Side-chain replacements in a minibinder against ribosomal protein uL23

The target is uL23, a protein of the large ribosomal subunit, from an unclassified member of Candidatus Omnitrophota. Its site spans helices, strands and loops, mixing hydrophobic side chains with several acidic ones.

Target sequence: MKLHLYDVLLEPVITEKAAMAEEKQSKFAFKVHVQATKQQIKACVEKLFNVHVTRVNTLNRKGKWRRVRVQAGKTAAWKKAIVTLKAGEKIDITA

Starting binder, a helical protein of 90 residues: SKRTIRIVERKLRKYKRIRKKYRKKDPNFGYAMYMLLAMLAGYLNPFKEYVAKGDKRSARYVKRMMRETIRKMKRDTKEVIAKLAREANQ

Computed backbone of the complex, before any changes:
Amino acid sequence: MKLHLYDVLLEPVITEKAAMAEEKQSKFAFKVHVQATKQQIKACVEKLFNVHVTRVNTLNRKGKWRRVRVQAGKTAAWKKAIVTLKAGEKIDITA
Amino acid sequence: SKRTIRIVERKLRKYKRIRKKYRKKDPNFGYAMYMLLAMLAGYLNPFKEYVAKGDKRSARYVKRMMRETIRKMKRDTKEVIAKLAREANQ
């Protein structure tokens, strides 16, 4: 199956700085599917939270080196995405 | 299905109360739960749309995502309670 829109975003990435500030800021960090593209991440965040995303930065986290004959290295265990929202927009939780 | 929607809405209410209870004691938990609540609420609308359209495959898929989100909410809640209990005993 192609990566479903809602497979892209796995869980939030939390730092102490983000916990203190980021509800009011425009940048949010997520753990995303390793195969997710920046376009898929943008589309998922925009659809899920009803916001505009102006920028997506991705980082591959932690590959393990193996001595096995197969490859020079391992793929990252997970991908981190930092999404930047349009100015003035925020992720809101409503009942 | 209507039962699934009702369960998810109850979970949203439950974990909003839990977040309110613990967010000042553990700001990292508060923010994590805020984001998980946002994700769960965000899935609910597409789920309702797929059910209304009769798109059972898509509805089942989104239901799985909602279930996984709730599981993470439970995990984080268990962890913060255990953490705060350890801190109270020090």

All structures and binding outcomes here come from prediction, and none has been measured. Each step makes replacements in the binder's running best, initially the starting design, and is judged against it.

1. Problem: What follows from leucine in place of Lys16 and arginine in place of Lys72? Solution: Predicted stability is about the same, so neither is kept. Leu16 meets the target's Ile93, whereas lysine only grazes Thr94 and Ala95. Arg72 still lies against the target's Glu11 and adds a hydrogen bond to the Leu10 backbone. Added contacts need not improve a design.

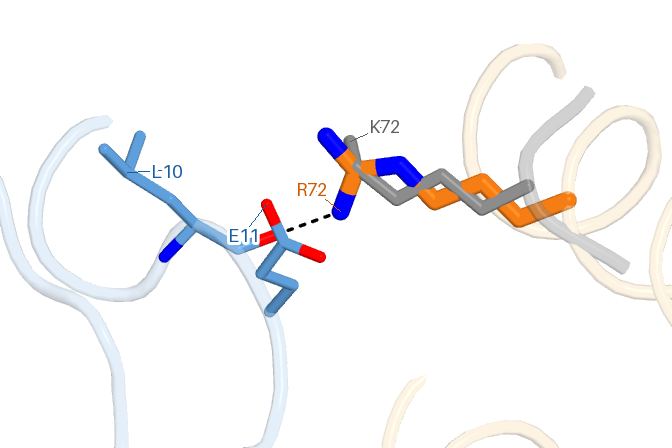
Arginine (orange) in place of Lys72 (gray), with the target's Leu10 and Glu11 (blue). The close-ups each come from a single predicted structure, whose polar contacts are dashed; the text counts only contacts that most of the models share.

2. Problem: How does the binder fare with lysine in place of Asn28 and tryptophan in place of Tyr34? Solution: The pair is computed to be neutral and is dropped. Lys28 settles against the target's Ile14. Trp34 reaches the target's Phe28 but loses tyrosine's hydrogen bond to the Ile91 backbone, so gains and losses may cancel.

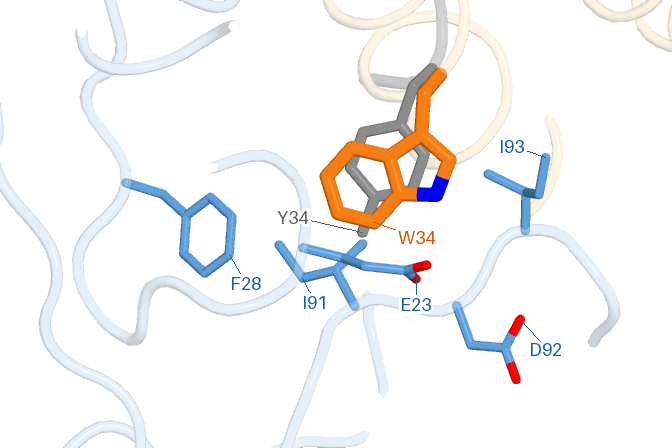
Tryptophan in place of Tyr34, with target residues including Phe28, Ile91 and Ile93.

3. Problem: What does glutamate in place of Lys16 do? Solution: It is predicted to destabilize the complex, and lysine stays. Both side chains only skim the target's C-terminal tail, so contacts explain little. Negative charge may be unwelcome near the target's Asp92 and terminal carboxylate.

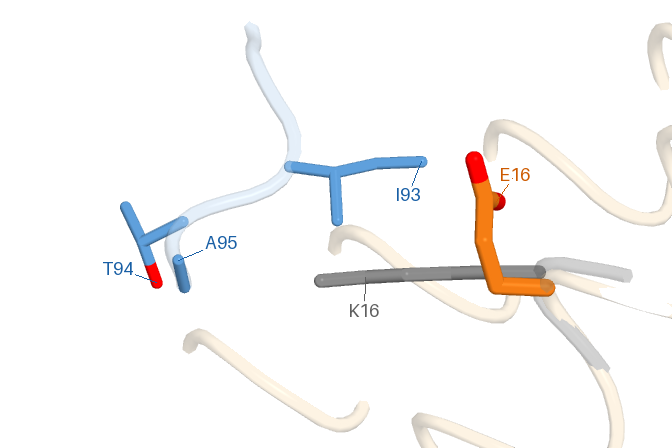
Glutamate in place of Lys16, with the target's Ile93, Thr94 and Ala95.

4. Problem: What is the effect of lysine in place of Leu36? Solution: Computed stability hardly moves, and leucine remains. Leucine rests on the target's Pro12, which lysine scarcely reaches, suggesting that this particular contact contributes little.

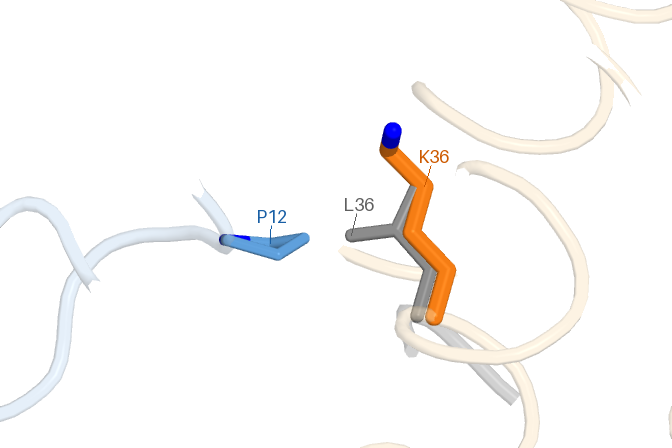
Lysine in place of Leu36, with the target's Pro12.

5. Problem: What happens with lysine in place of Met65? Solution: The replacement is predicted to stabilize the complex and enters the running best. Like methionine, lysine lies against the target's Tyr6, but it also forms a salt bridge with Asp7. A long hydrocarbon stem with a charged tip probably suits these aromatic and acidic neighbors.

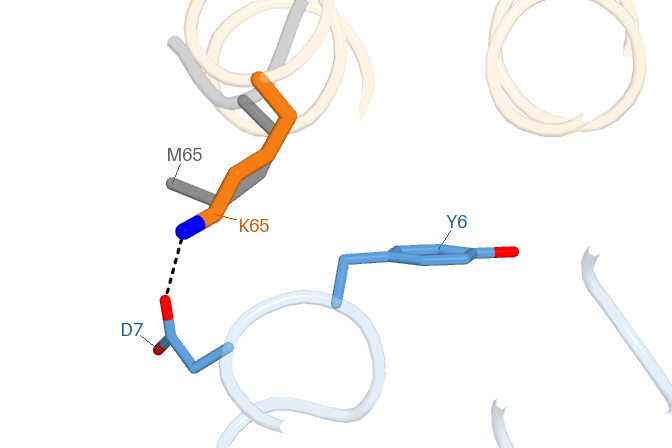
Lysine in place of Met65, with the target's Tyr6 and Asp7.

6. Problem: What comes of histidine in place of Tyr34 and leucine in place of Lys72? Solution: Together they are computed to be favorable, and both are carried forward. His34 keeps the hydrogen bond to the target's Ile91 backbone and the contact with Ile93, while leaving Glu23. Leu72 gives up the hydrogen bond that lysine now makes to the target's Leu10 backbone. Elsewhere, the binder's Lys16 and Met35 gain contacts with the target's tail. Better packing there may help, but neither replacement can be credited alone.

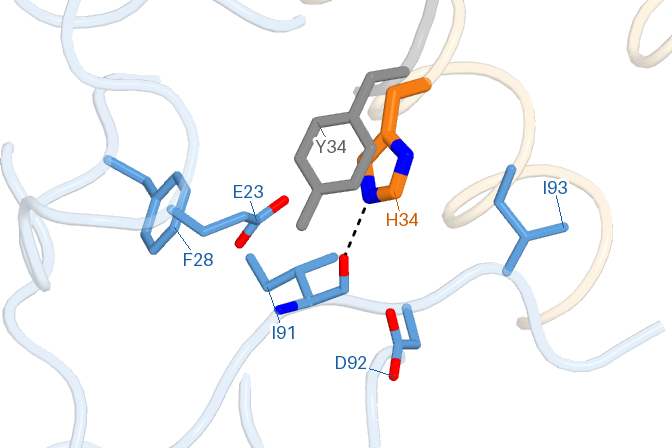
Histidine in place of Tyr34, with target residues including Glu23, Ile91 and Ile93.

7. Problem: How does glutamate in place of Asn28 compare? Solution: It leaves predicted stability about level and is set aside. Glutamate retains contact with the target's Ile14 and extends to Glu16 and Ala19. Bringing two acidic groups together may offset the extra packing.

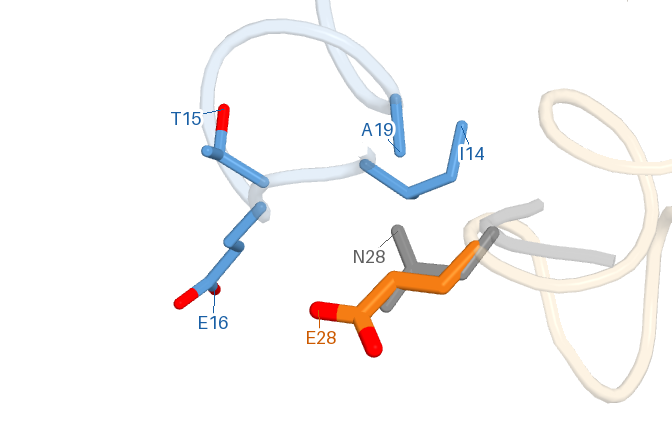
Glutamate in place of Asn28, with the target's Ile14, Thr15, Glu16 and Ala19.

8. Problem: What results from tryptophan in place of Met39 and lysine in place of Arg75? Solution: This step is predicted to destabilize the complex greatly and is rejected. Methionine touches the target's Phe49, while tryptophan also presses against Leu9 through Pro12 and Phe30. Lys75 loses arginine's salt bridge to the target's Glu11, and the binder's Asn28, Tyr31 and Tyr61 lose interactions too. Crowding, the missing bridge or both could be responsible.

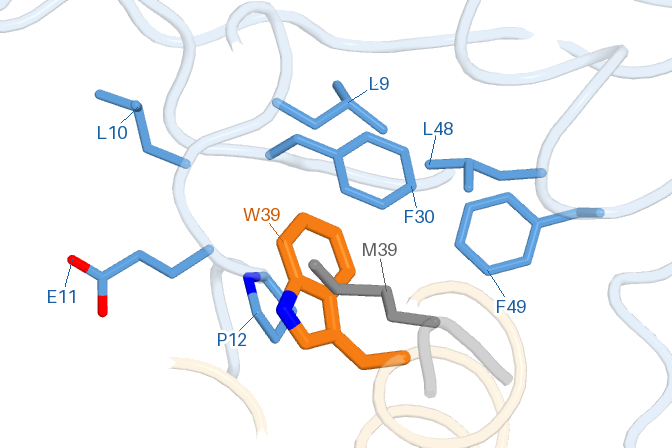
Tryptophan in place of Met39, with target residues including Leu9, Pro12, Phe30 and Phe49.

9. Problem: What do glutamine in place of Tyr31 and isoleucine in place of Val62 do? Solution: The computed effect is negligible, so the running best stands. Gln31 loses the target's Phe28 but holds Ile14 and Ala18. Ile62 meets the target's Tyr6, as valine does.

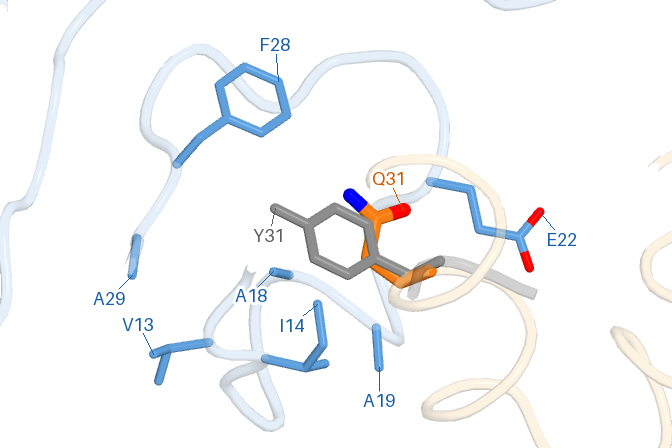
Glutamine in place of Tyr31, with target residues including Ile14, Ala18 and Phe28.

10. Problem: What about alanine in place of Tyr31 and tryptophan in place of Tyr50? Solution: No appreciable change in stability is predicted, and neither is adopted. Even alanine reaches the target's Ile14 and Ala18, while Trp50 firms up a marginal contact with the target's Tyr6. With step 9, this suggests the ring at binder position 31 is dispensable, although the accompanying replacements could mask a loss.

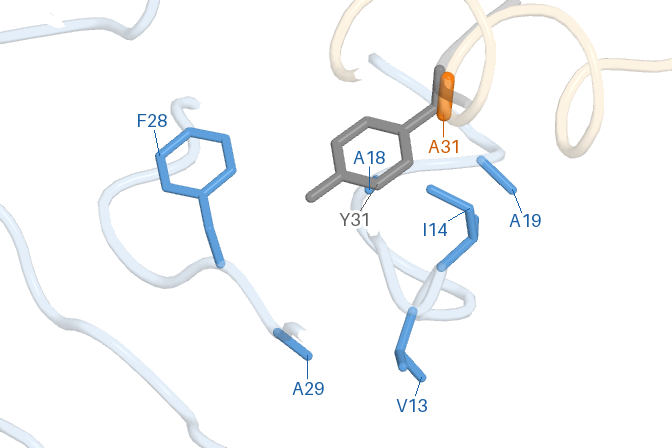
Alanine in place of Tyr31, with target residues including Ile14, Ala18 and Phe28.

11. Problem: How does the complex respond to tyrosine in place of Gly42? Solution: The replacement is computed to be strongly unfavorable, so glycine stays. Where glycine merely brushes the target's Leu48, tyrosine contacts Leu48 and Phe49 and hydrogen-bonds to the Asp92 backbone. These additions do not explain the result. The binder's Asn28 shifts from the target's Ile14 to Glu16, hinting that the ring displaces the helix.

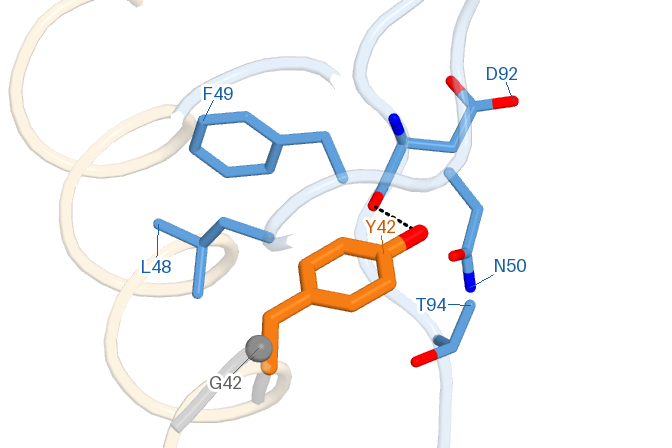
Tyrosine in place of Gly42, with target residues including Leu48, Phe49 and Asp92.

12. Problem: What follows from alanine in place of Pro46 and valine in place of Tyr61? Solution: The pair is predicted to stabilize the complex greatly and joins the running best. Ala46 preserves contact with the target's Tyr6. Val61 keeps the target's His4 but gives up Tyr6 and Asp7, hydrogen bond included. Meanwhile the binder's Ala38 and Ala41 gain contacts with the target's Ile93 and Thr94, respectively, and the binder's Asn45 hydrogen-bonds to that threonine. Proline disrupts helical hydrogen bonding, so removing it may seat the second helix better, though this step cannot separate the two replacements.

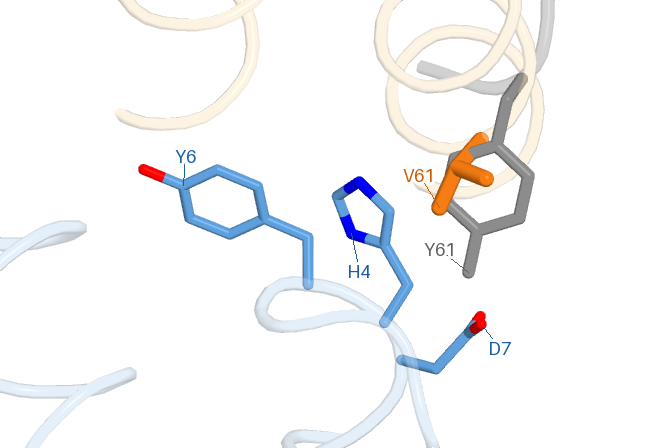
Valine in place of Tyr61, with the target's His4, Tyr6 and Asp7.

13. Problem: What happens with histidine in place of Ala38 and asparagine in place of Val61? Solution: The combination is computed to be unfavorable and is discarded. His38 keeps the target's Phe49 but loses Ile93, and the binder's Lys16 and Ala41 also lose interactions with the tail. Asn61 still touches the target's His4. Histidine's bulk may push the tail away, but asparagine could share the blame.

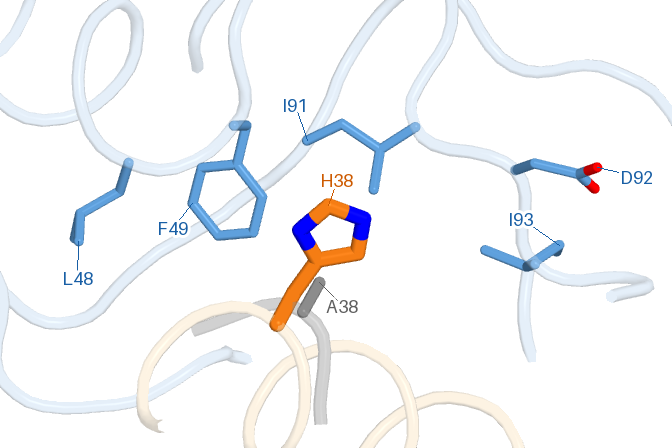
Histidine in place of Ala38, with target residues including Phe49 and Ile93.

14. Problem: What does aspartate in place of Ser58 bring? Solution: Predicted stability is essentially unchanged, and serine is retained. Both hydrogen-bond to the target's His4. Packing against that histidine from binder positions 50 and 58 disappears, apparently at little cost.

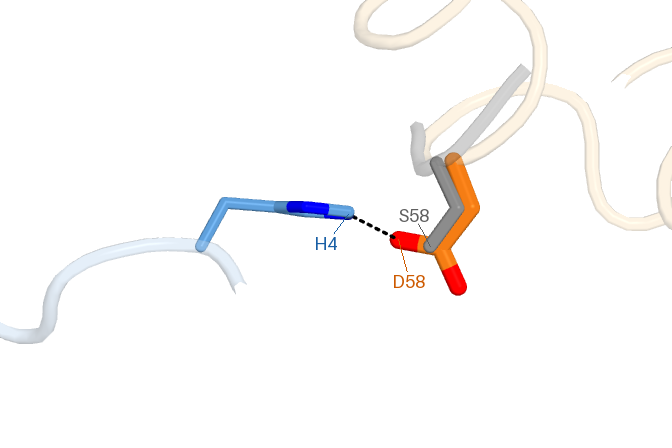
Aspartate in place of Ser58, with the target's His4.

15. Problem: How do histidine in place of Asn28 and leucine in place of Ala32 fare? Solution: They are computed to be about neutral and are not kept. Both positions still touch the target's Ile14, and His28 adds a hydrogen bond to its backbone and a contact with the target's Ala19. This edge of the interface seems tolerant of varied side chains.

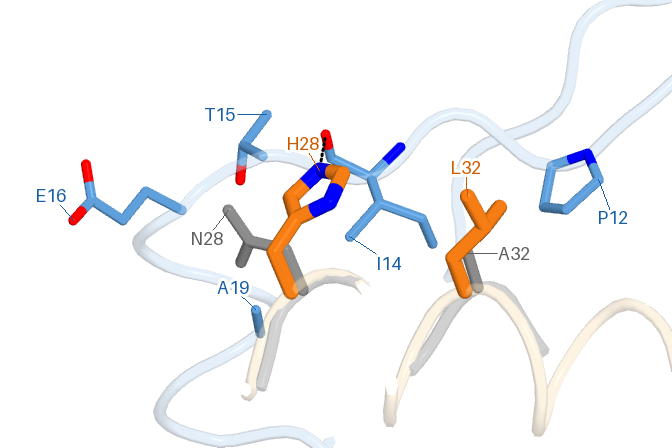
Histidine in place of Asn28 and leucine in place of Ala32, with target residues including Ile14 and Ala19.

16. Problem: What is the effect of isoleucine in place of Val61? Solution: It makes little difference to predicted stability, so valine remains. Both branched side chains lean on the target's His4, and the extra carbon finds no new partner.

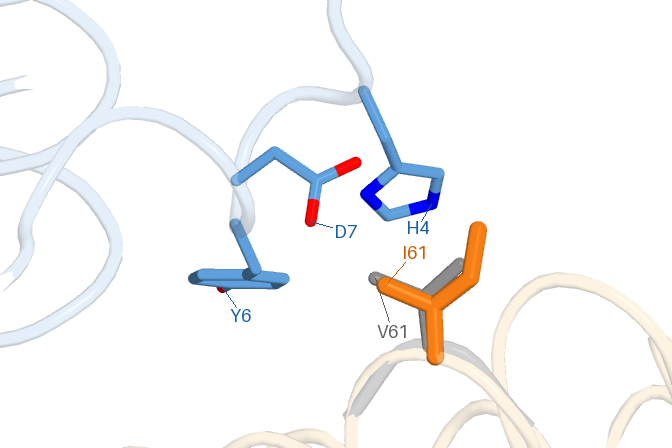
Isoleucine in place of Val61, with the target's His4, Tyr6 and Asp7.

The overall best comes from step 12, and its confidently modelled complex is predicted to be far more stable than the starting one. It carries the new residues His34, Ala46, Val61, Lys65 and Leu72.

Final sequence: SKRTIRIVERKLRKYKRIRKKYRKKDPNFGYAMHMLLAMLAGYLNAFKEYVAKGDKRSARVVKRKMRETIRLMKRDTKEVIAKLAREANQ

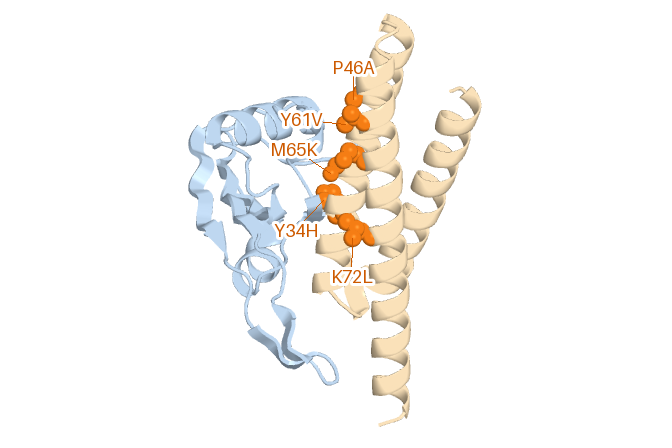
The final complex, with the target pale blue, the binder pale orange and side chains that differ from the start as orange spheres.

The predictions favor a binder whose second helix lays a largely hydrophobic face across the site. The binder's Met35, Ala38 and Met39 together cover the target's Pro12, Phe28, Phe30 and Phe49. Its His34, Leu37, Ala41 and Asn45 hold the target's tail through packing and hydrogen bonds, while its Tyr43, Ala46, Tyr50, Val61 and Val62 gather around the target's His4 and Tyr6. Alanine at 46 with valine at 61 is favored as a pair, as is histidine at 34 with leucine at 72.

On the third helix, the predictions favor lysine at 65, and the binder's Arg64 and Arg75 form salt bridges with the target's Asp7 and Glu11. In the final model, Lys65 rests on the target's Tyr6 and hydrogen-bonds to the Leu9 backbone instead of bridging to Asp7. Binder positions 28, 31, 36 and 58 appear permissive. The predictions argue against glutamate at 16 and tyrosine at 42 and, less certainly because those replacements come in pairs, against bulky rings at 38 and 39 or giving up Arg75.